# Fitting a helical minibinder to a DUF1836 protein

A glutamine stood at the center of the binding site, a polar residue on a helix otherwise lined with leucines, alanines and charged side chains. It belonged to the target, a DUF1836 domain-containing protein from Clostridiaceae.

Target sequence: MSPMSEGTAHPIPLQHLPDYDLFLSQVTDLFQEWFPKEHLTSHVIQNYIRSEILTKPVRGRKRGYTRMHIIQLVLLCYMRPILTAEEIKAVFALAFNDINQQEDDIITWEEAYELFLKAYEAAKDSGGFEAQREDELIQDSLGVLKVRSADQTAIRQFIEVLILVTRASAQKARAQQILSRAPSGKASLLRP

The starting binder, 64 residues long, met this site with two helices.

Starting sequence: MTKEEAMKLVAELAKEEEEIMKYYEAKAKATGSKIAKKIYYSIYFMAELAKDELLFIYDELEDQ

A model of the two together, with the target as the first chain:
Amino acid sequence: MSPMSEGTAHPIPLQHLPDYDLFLSQVTDLFQEWFPKEHLTSHVIQNYIRSEILTKPVRGRKRGYTRMHIIQLVLLCYMRPILTAEEIKAVFALAFNDINQQEDDIITWEEAYELFLKAYEAAKDSGGFEAQREDELIQDSLGVLKVRSADQTAIRQFIEVLILVTRASAQKARAQQILSRAPSGKASLLRP
Amino acid sequence: MTKEEAMKLVAELAKEEEEIMKYYEAKAKATGSKIAKKIYYSIYFMAELAKDELLFIYDELEDQ
């Protein structure tokens, strides 16, 4: 069962993402299983590359898609239902500047993914109603990342968007559970 | 769980969704960030959808 497709699914932990390099076809197969509703085809992936939203695959290798690319695509799948591709590109630029030049990165993609996971878990626990908790998550994240003063405004904005995307994703999952009357959480109490 | 207990739980869940709606509507109106505003309203509308379904469930339980 895809951990991303229904109800009580949790985003895949970082250690459960592939830690080996992939062919494009393996990436599309994986995301068809993980995010079937997104219909992430090779054409879509290549459009993201052309638009500089997704990092180019490693040059000169058939298995050119690394864990970094998988993280980018997972985040894209959570953001795309809410944000346009251009908006996502702008968000990624806050932390990563030119996505095809890693020396410009303010944080790593693994750091971004861990923030996303932490924010997602917090959102599921709270039901999305946490004004003070959002600010606390932002401050805690800034403290852990220890970014330079010059970068803090951009990274704060990036973290804020990640947190809000997790809140929206959690609320969507909650609404879907209620609408389907699926056996999960509080909603399962309402089925015969 | 009794019918009355189920109806109380559903009403409490619907009230929670309404509080989420109020909070995120206020955030959406206050922010100067176009991206944040878009996400705040997305959360608001998902909560409204959930609230409306919970109210339908409440009515169904009442009719049993």

Every structure and every effect on binding described here was computed by a predictive model, not measured. Each step applied substitutions to the working design, the best sequence up to that point.

## The center of the site

In step 1, according to the prediction, the M46Y variant bound far worse than the starting design. Binder Met46, midway along helix 2, had rested against target Gln171 and Lys172. With a rigid aromatic ring replacing that flexible chain, the binder could not be placed reliably, leaving no contacts to interpret.

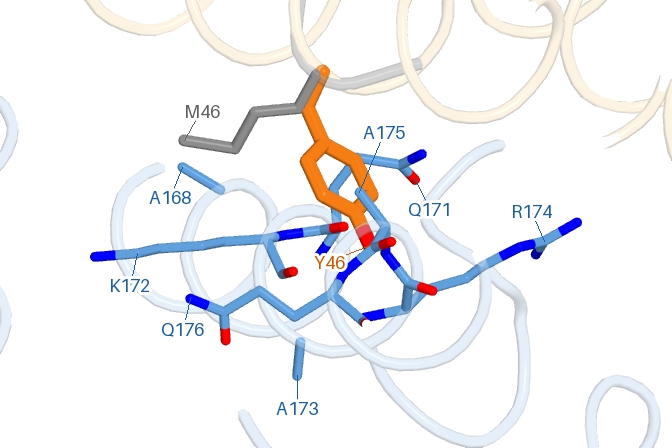
M46Y superposed on the earlier pose, with the old side chain gray, the new one orange, and target residues including Gln171 and Lys172 blue. Only one of the repeated predictions is pictured each time, with dashes for its possible hydrogen bonds; the description keeps to bonds found in a majority of the models.

In step 2, A6K + M46Y appeared detrimental to predicted binding. The binder adopted a different pose, in which Tyr46 lay against target Ile82 and hydrogen-bonded to its backbone. Binder Lys6 in helix 1 did the same at target Arg181, whereas alanine had had no steady partner. These contacts apparently did not compensate for leaving the original arrangement.

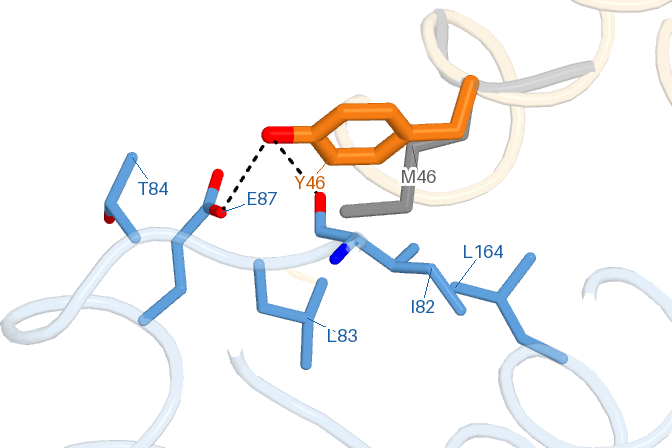
M46Y near target Ile82, Leu83 and Glu87, with the old binder superposed on the new pose.

The predicted effect of L9K + M46Y, in step 3, was unfavorable. The pose again changed, taking binder Tyr46 to target Ile82. In helix 1, binder Leu9 had touched target Leu189, while its lysine replacement met target Ile178. None of these variants was kept.

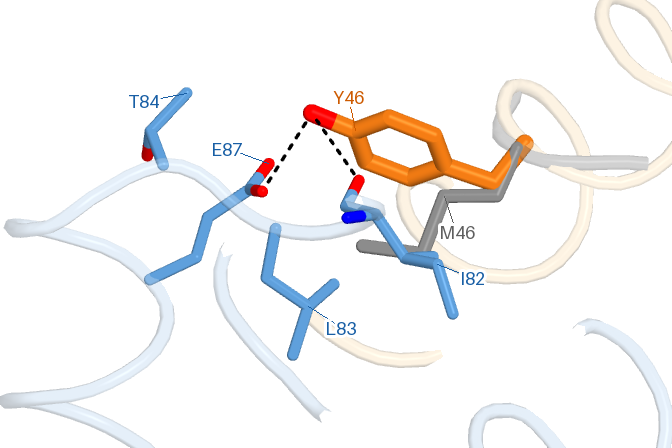
M46Y beside target Ile82, Thr84 and Glu87, with the old binder overlaid on the new pose.

## The binder's tail and first helix

In step 4, the Q64E variant was predicted to bind worse than the working design. The substitution added negative charge at the binder's C-terminus, but neither side chain engaged the target consistently, so the contacts offered no explanation.

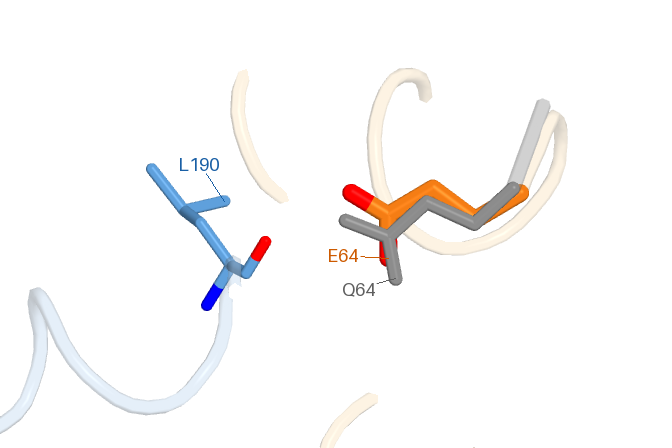
Q64E shown with target Leu190.

In step 5, I20K + M46E appeared severely detrimental to modelled binding. Binder Ile20 had grazed target Phe129, Gln171 and Arg174, close to where binder Met46 sat. No dependable pose emerged. Putting charges in place of these nonpolar side chains may have been costly, although their effects could not be separated.

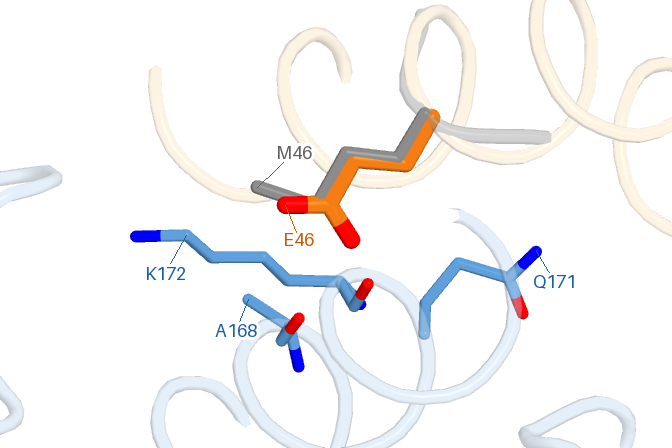
M46E overlaid on the earlier pose, near target Ala168, Gln171 and Lys172.

The computed effect of E17R + Y23F, in step 6, was strongly unfavorable. Binder Glu17 had formed a hydrogen bond with target Gln171 and a salt bridge with target Arg174. Binder Tyr23 had leaned on target Phe129 and Ala131, hydrogen-bonding to the latter's backbone. The variant's placement was uncertain, but arginine would have faced a like charge and phenylalanine lacked the hydroxyl. Either could have contributed.

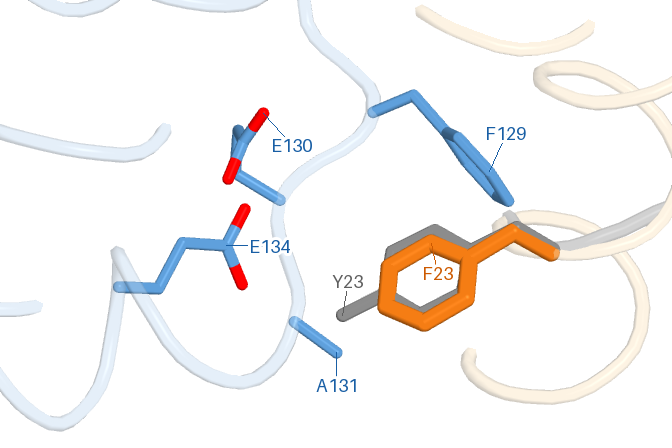
Y23F superposed on the earlier pose, beside target Phe129, Ala131 and Glu134.

## Along the second helix

According to the prediction for step 7, the A36K + Q64E variant bound better than the working design. Binder Ala36 had scarcely reached target Leu164. Lysine lay along target Leu164 and Glu160 and formed a salt bridge with the glutamate, using both its hydrocarbon stem and its charged tip. Elsewhere, binder Ile20 gained contact with target Gly128, while binder Tyr23 and Tyr24 lost hydrogen bonds to target Ala131 and Glu134.

Because Q64E alone had been unfavorable, A36K was the likely source of the gain. Both substitutions were carried forward.

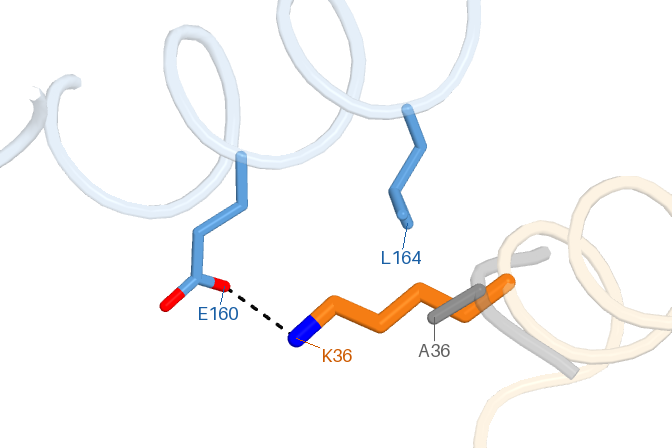
A36K with target Glu160 and Leu164.

In step 8, L54D appeared highly detrimental to predicted binding. Binder Leu54 had nestled against target Ile178 and Leu190, whereas aspartate only brushed Ile178. A short, charged side chain was probably ill suited to this hydrophobic patch. The salt bridge from binder Glu53 to target Arg181 also disappeared.

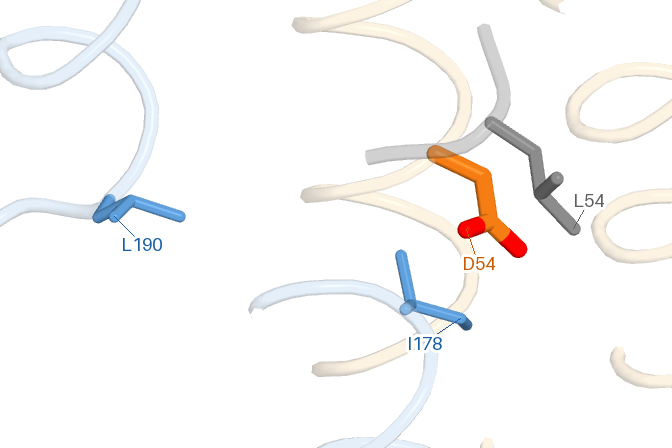
L54D with target Ile178 and Leu190.

The modelled effect of L49F, in step 9, was strongly unfavorable. Binder Leu49 had skimmed target Leu179, and phenylalanine made fuller contact with it. Binder Glu53 and Phe56 meanwhile parted from target Arg181, and binder Ile20 shifted from target Gly128 to Phe129. This mixture of gains and losses did not clearly explain so large a decline.

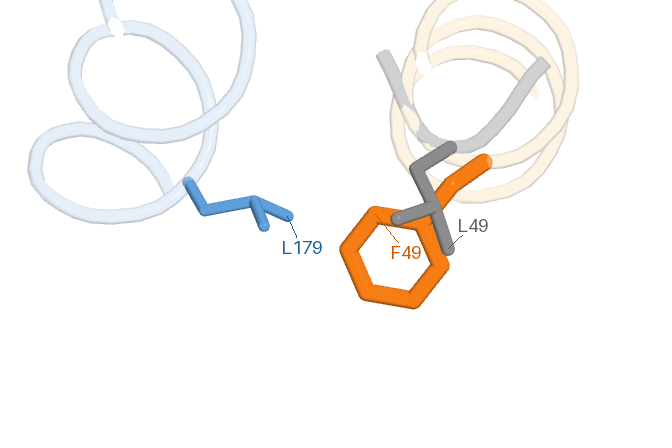
L49F beside target Leu179.

## Around the target's central glutamine

In step 10, the M46Y variant was predicted to bind better than the working design, and it was kept. Binder Tyr46 preserved methionine's contacts with target Gln171 and Lys172 and extended to Ala175, plausibly covering more of the helix with its ring. Binder Glu53 and Phe56 lost target Arg181 here too, so that loss alone was unlikely to explain step 9.

The same substitution had fared far worse in step 1, on a background lacking only A36K + Q64E. Perhaps binder Lys36 steadied a pose in which the ring could fit.

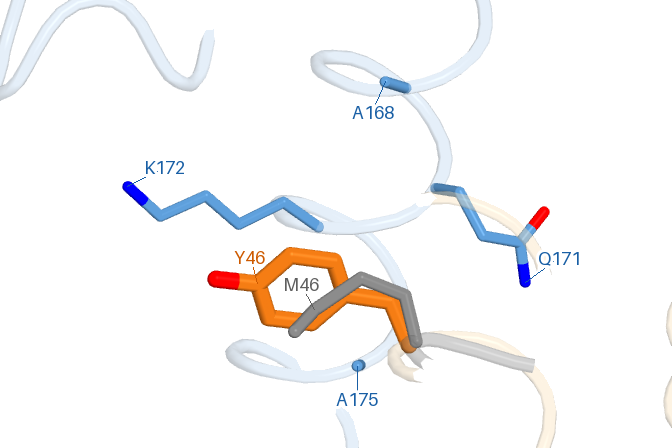
M46Y among target Ala168, Gln171, Lys172 and Ala175.

In step 11, I43R + L49Q appeared severely detrimental to computed binding. Binder Ile43 had fitted against target Arg167, Ala168 and Gln171, while binder Leu49 had no lasting contact. The variant could not be positioned with confidence. A long, positive side chain beside target Arg167 was the more obvious suspect, though neither substitution was tested alone.

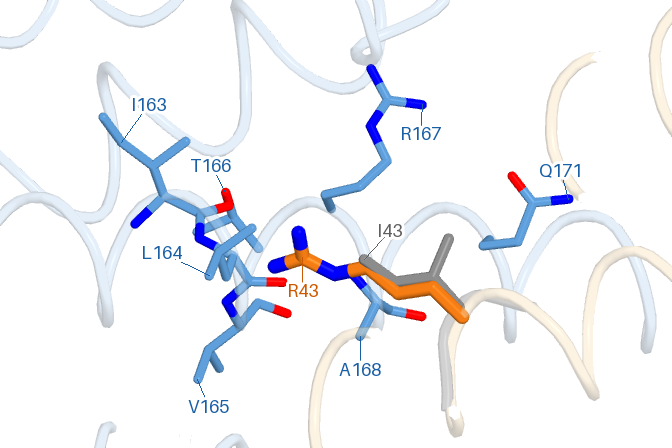
I43R overlaid on the earlier pose, near target Leu164, Arg167, Ala168 and Gln171.

The predicted effect of Y46E, in step 12, was strongly unfavorable. The binder's glutamate still touched target Gln171 and Lys172, but it missed Ala175 and formed no salt bridge with the lysine. This position apparently valued a broad packing surface over a complementary charge.

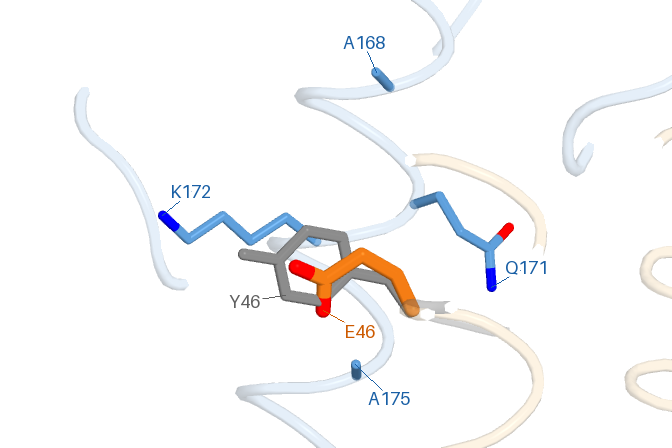
Y46E with target Gln171, Lys172 and Ala175.

According to the prediction for step 13, the I35A + Y46L variant bound far worse than the working design. Binder Ile35, early in helix 2, had spanned target Leu83, Glu87 and Val91, whereas alanine only grazed Leu83. Binder Leu46 fell short of target Ala175, and binder Ile39 lost target Val165. Both substitutions reduced packing, and their shares of the decline remained unknown.

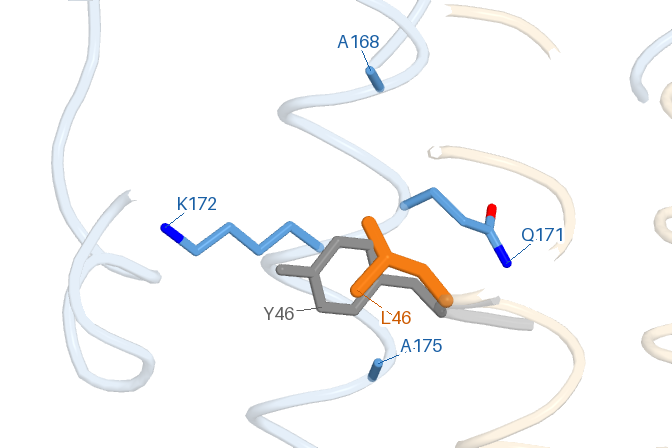
Y46L beside target Ala168, Gln171, Lys172 and Ala175.

## The rim and the hydrophobic patch near target Ile82

In step 14, K15R + E16I appeared inconsequential for predicted binding and was not retained. Neither of these helix 1 positions held a steady target contact in the working design or the variant, which was consistent with their tolerance.

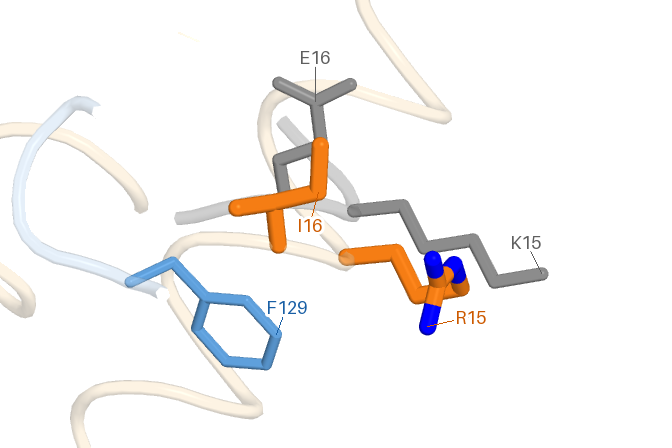
K15R + E16I shown with target Phe129.

The computed effect of A6K + I39L, in step 15, was favorable, and both substitutions were kept. Binder Leu39 in helix 2 retained isoleucine's contacts with target Ile82, Leu164 and Val165 but gave up Leu83. Binder Lys6 lightly touched target Leu190, where alanine had made no steady contact.

Farther away, binder Leu9 met target Leu190, and target Arg181 gained packing from binder Ile57 and recovered its salt bridge with binder Glu53. The binder may have seated better overall, but neither substitution could be credited alone.

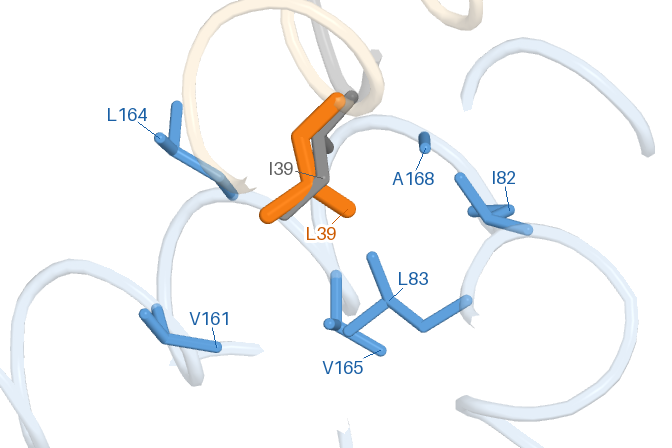
I39L among target Ile82, Leu83, Leu164 and Val165.

In step 16, the L39I + Y46E variant was predicted to bind worse than the working design. Binder Ile39 touched the same target residues as leucine had, while binder Glu46 again lost target Ala175. Step 12 suggested that glutamate was the main liability, without excluding a role for L39I.

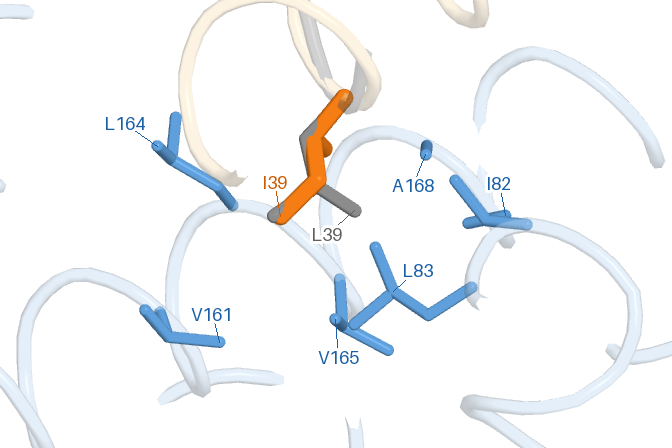
L39I with target Ile82, Val161, Leu164 and Val165.

In step 17, L49W appeared to make little difference to modelled binding and was not kept. Binder Leu49 had just reached target Ala175, whereas tryptophan lay against Ala175 and Gln176. Binder Leu39 and Tyr46 also gained packing, but binder Ile43 and Ala47 left target Gln171, and a salt bridge then joining binder Glu16 to target Arg174 broke. These changes may have cancelled. Bulk alone thus seemed insufficient to explain phenylalanine's poor result on an earlier background.

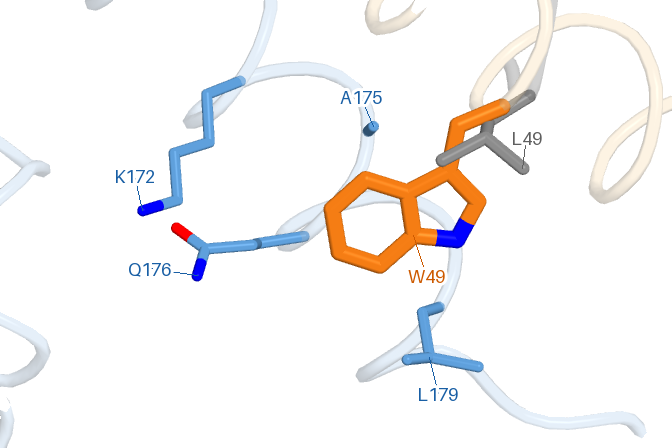
L49W near target Lys172, Ala175, Gln176 and Leu179.

## The whole interface

The best design came from step 15 and carried A6K + A36K + I39L + M46Y + Q64E. It was predicted to bind far better than the start, with a confidently modelled interface.

Final sequence: MTKEEKMKLVAELAKEEEEIMKYYEAKAKATGSKIKKKLYYSIYFYAELAKDELLFIYDELEDE

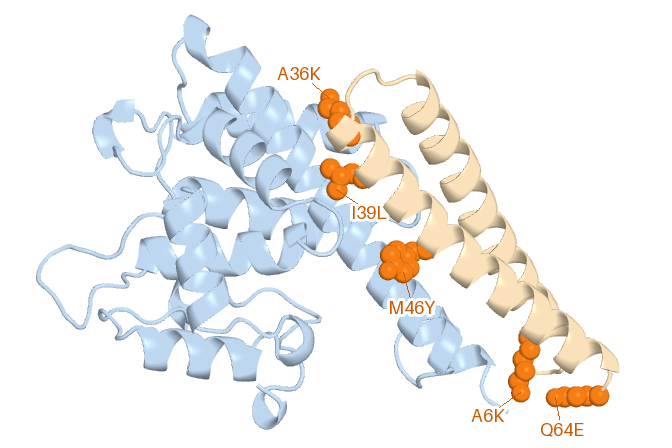
The final complex, with the target pale blue, the binder pale orange, and side chains differing from the start as orange spheres.

The predictions favored a largely hydrophobic face on binder helix 2. Aliphatic side chains at binder positions 35 and 39 covered the region of target Ile82, Leu83 and Leu164. Binder Ile43 lay over target Ala168, and binder Leu54 met target Ile178. Tyrosine was preferred at binder position 46, reaching from target Gln171 to Ala175, but only once A36K + Q64E was present.

Complementary charges bordered this face. Lysine at binder position 36, opposite target Glu160, had the clearest support. The best model also paired binder Lys38 with target Glu87, binder Glu16 and Glu17 with target Arg174, and binder Glu53 and Glu60 with target Arg181. On helix 1, binder Tyr23 and Tyr24 rested on target Phe129.

The predictions disfavored acidic residues at binder positions 46 and 54, and gave no reward for aromatic rings at position 49. On the weaker evidence of paired substitutions, they also argued against positive charge at binder positions 17, 20 and 43, and against shortening binder Ile35.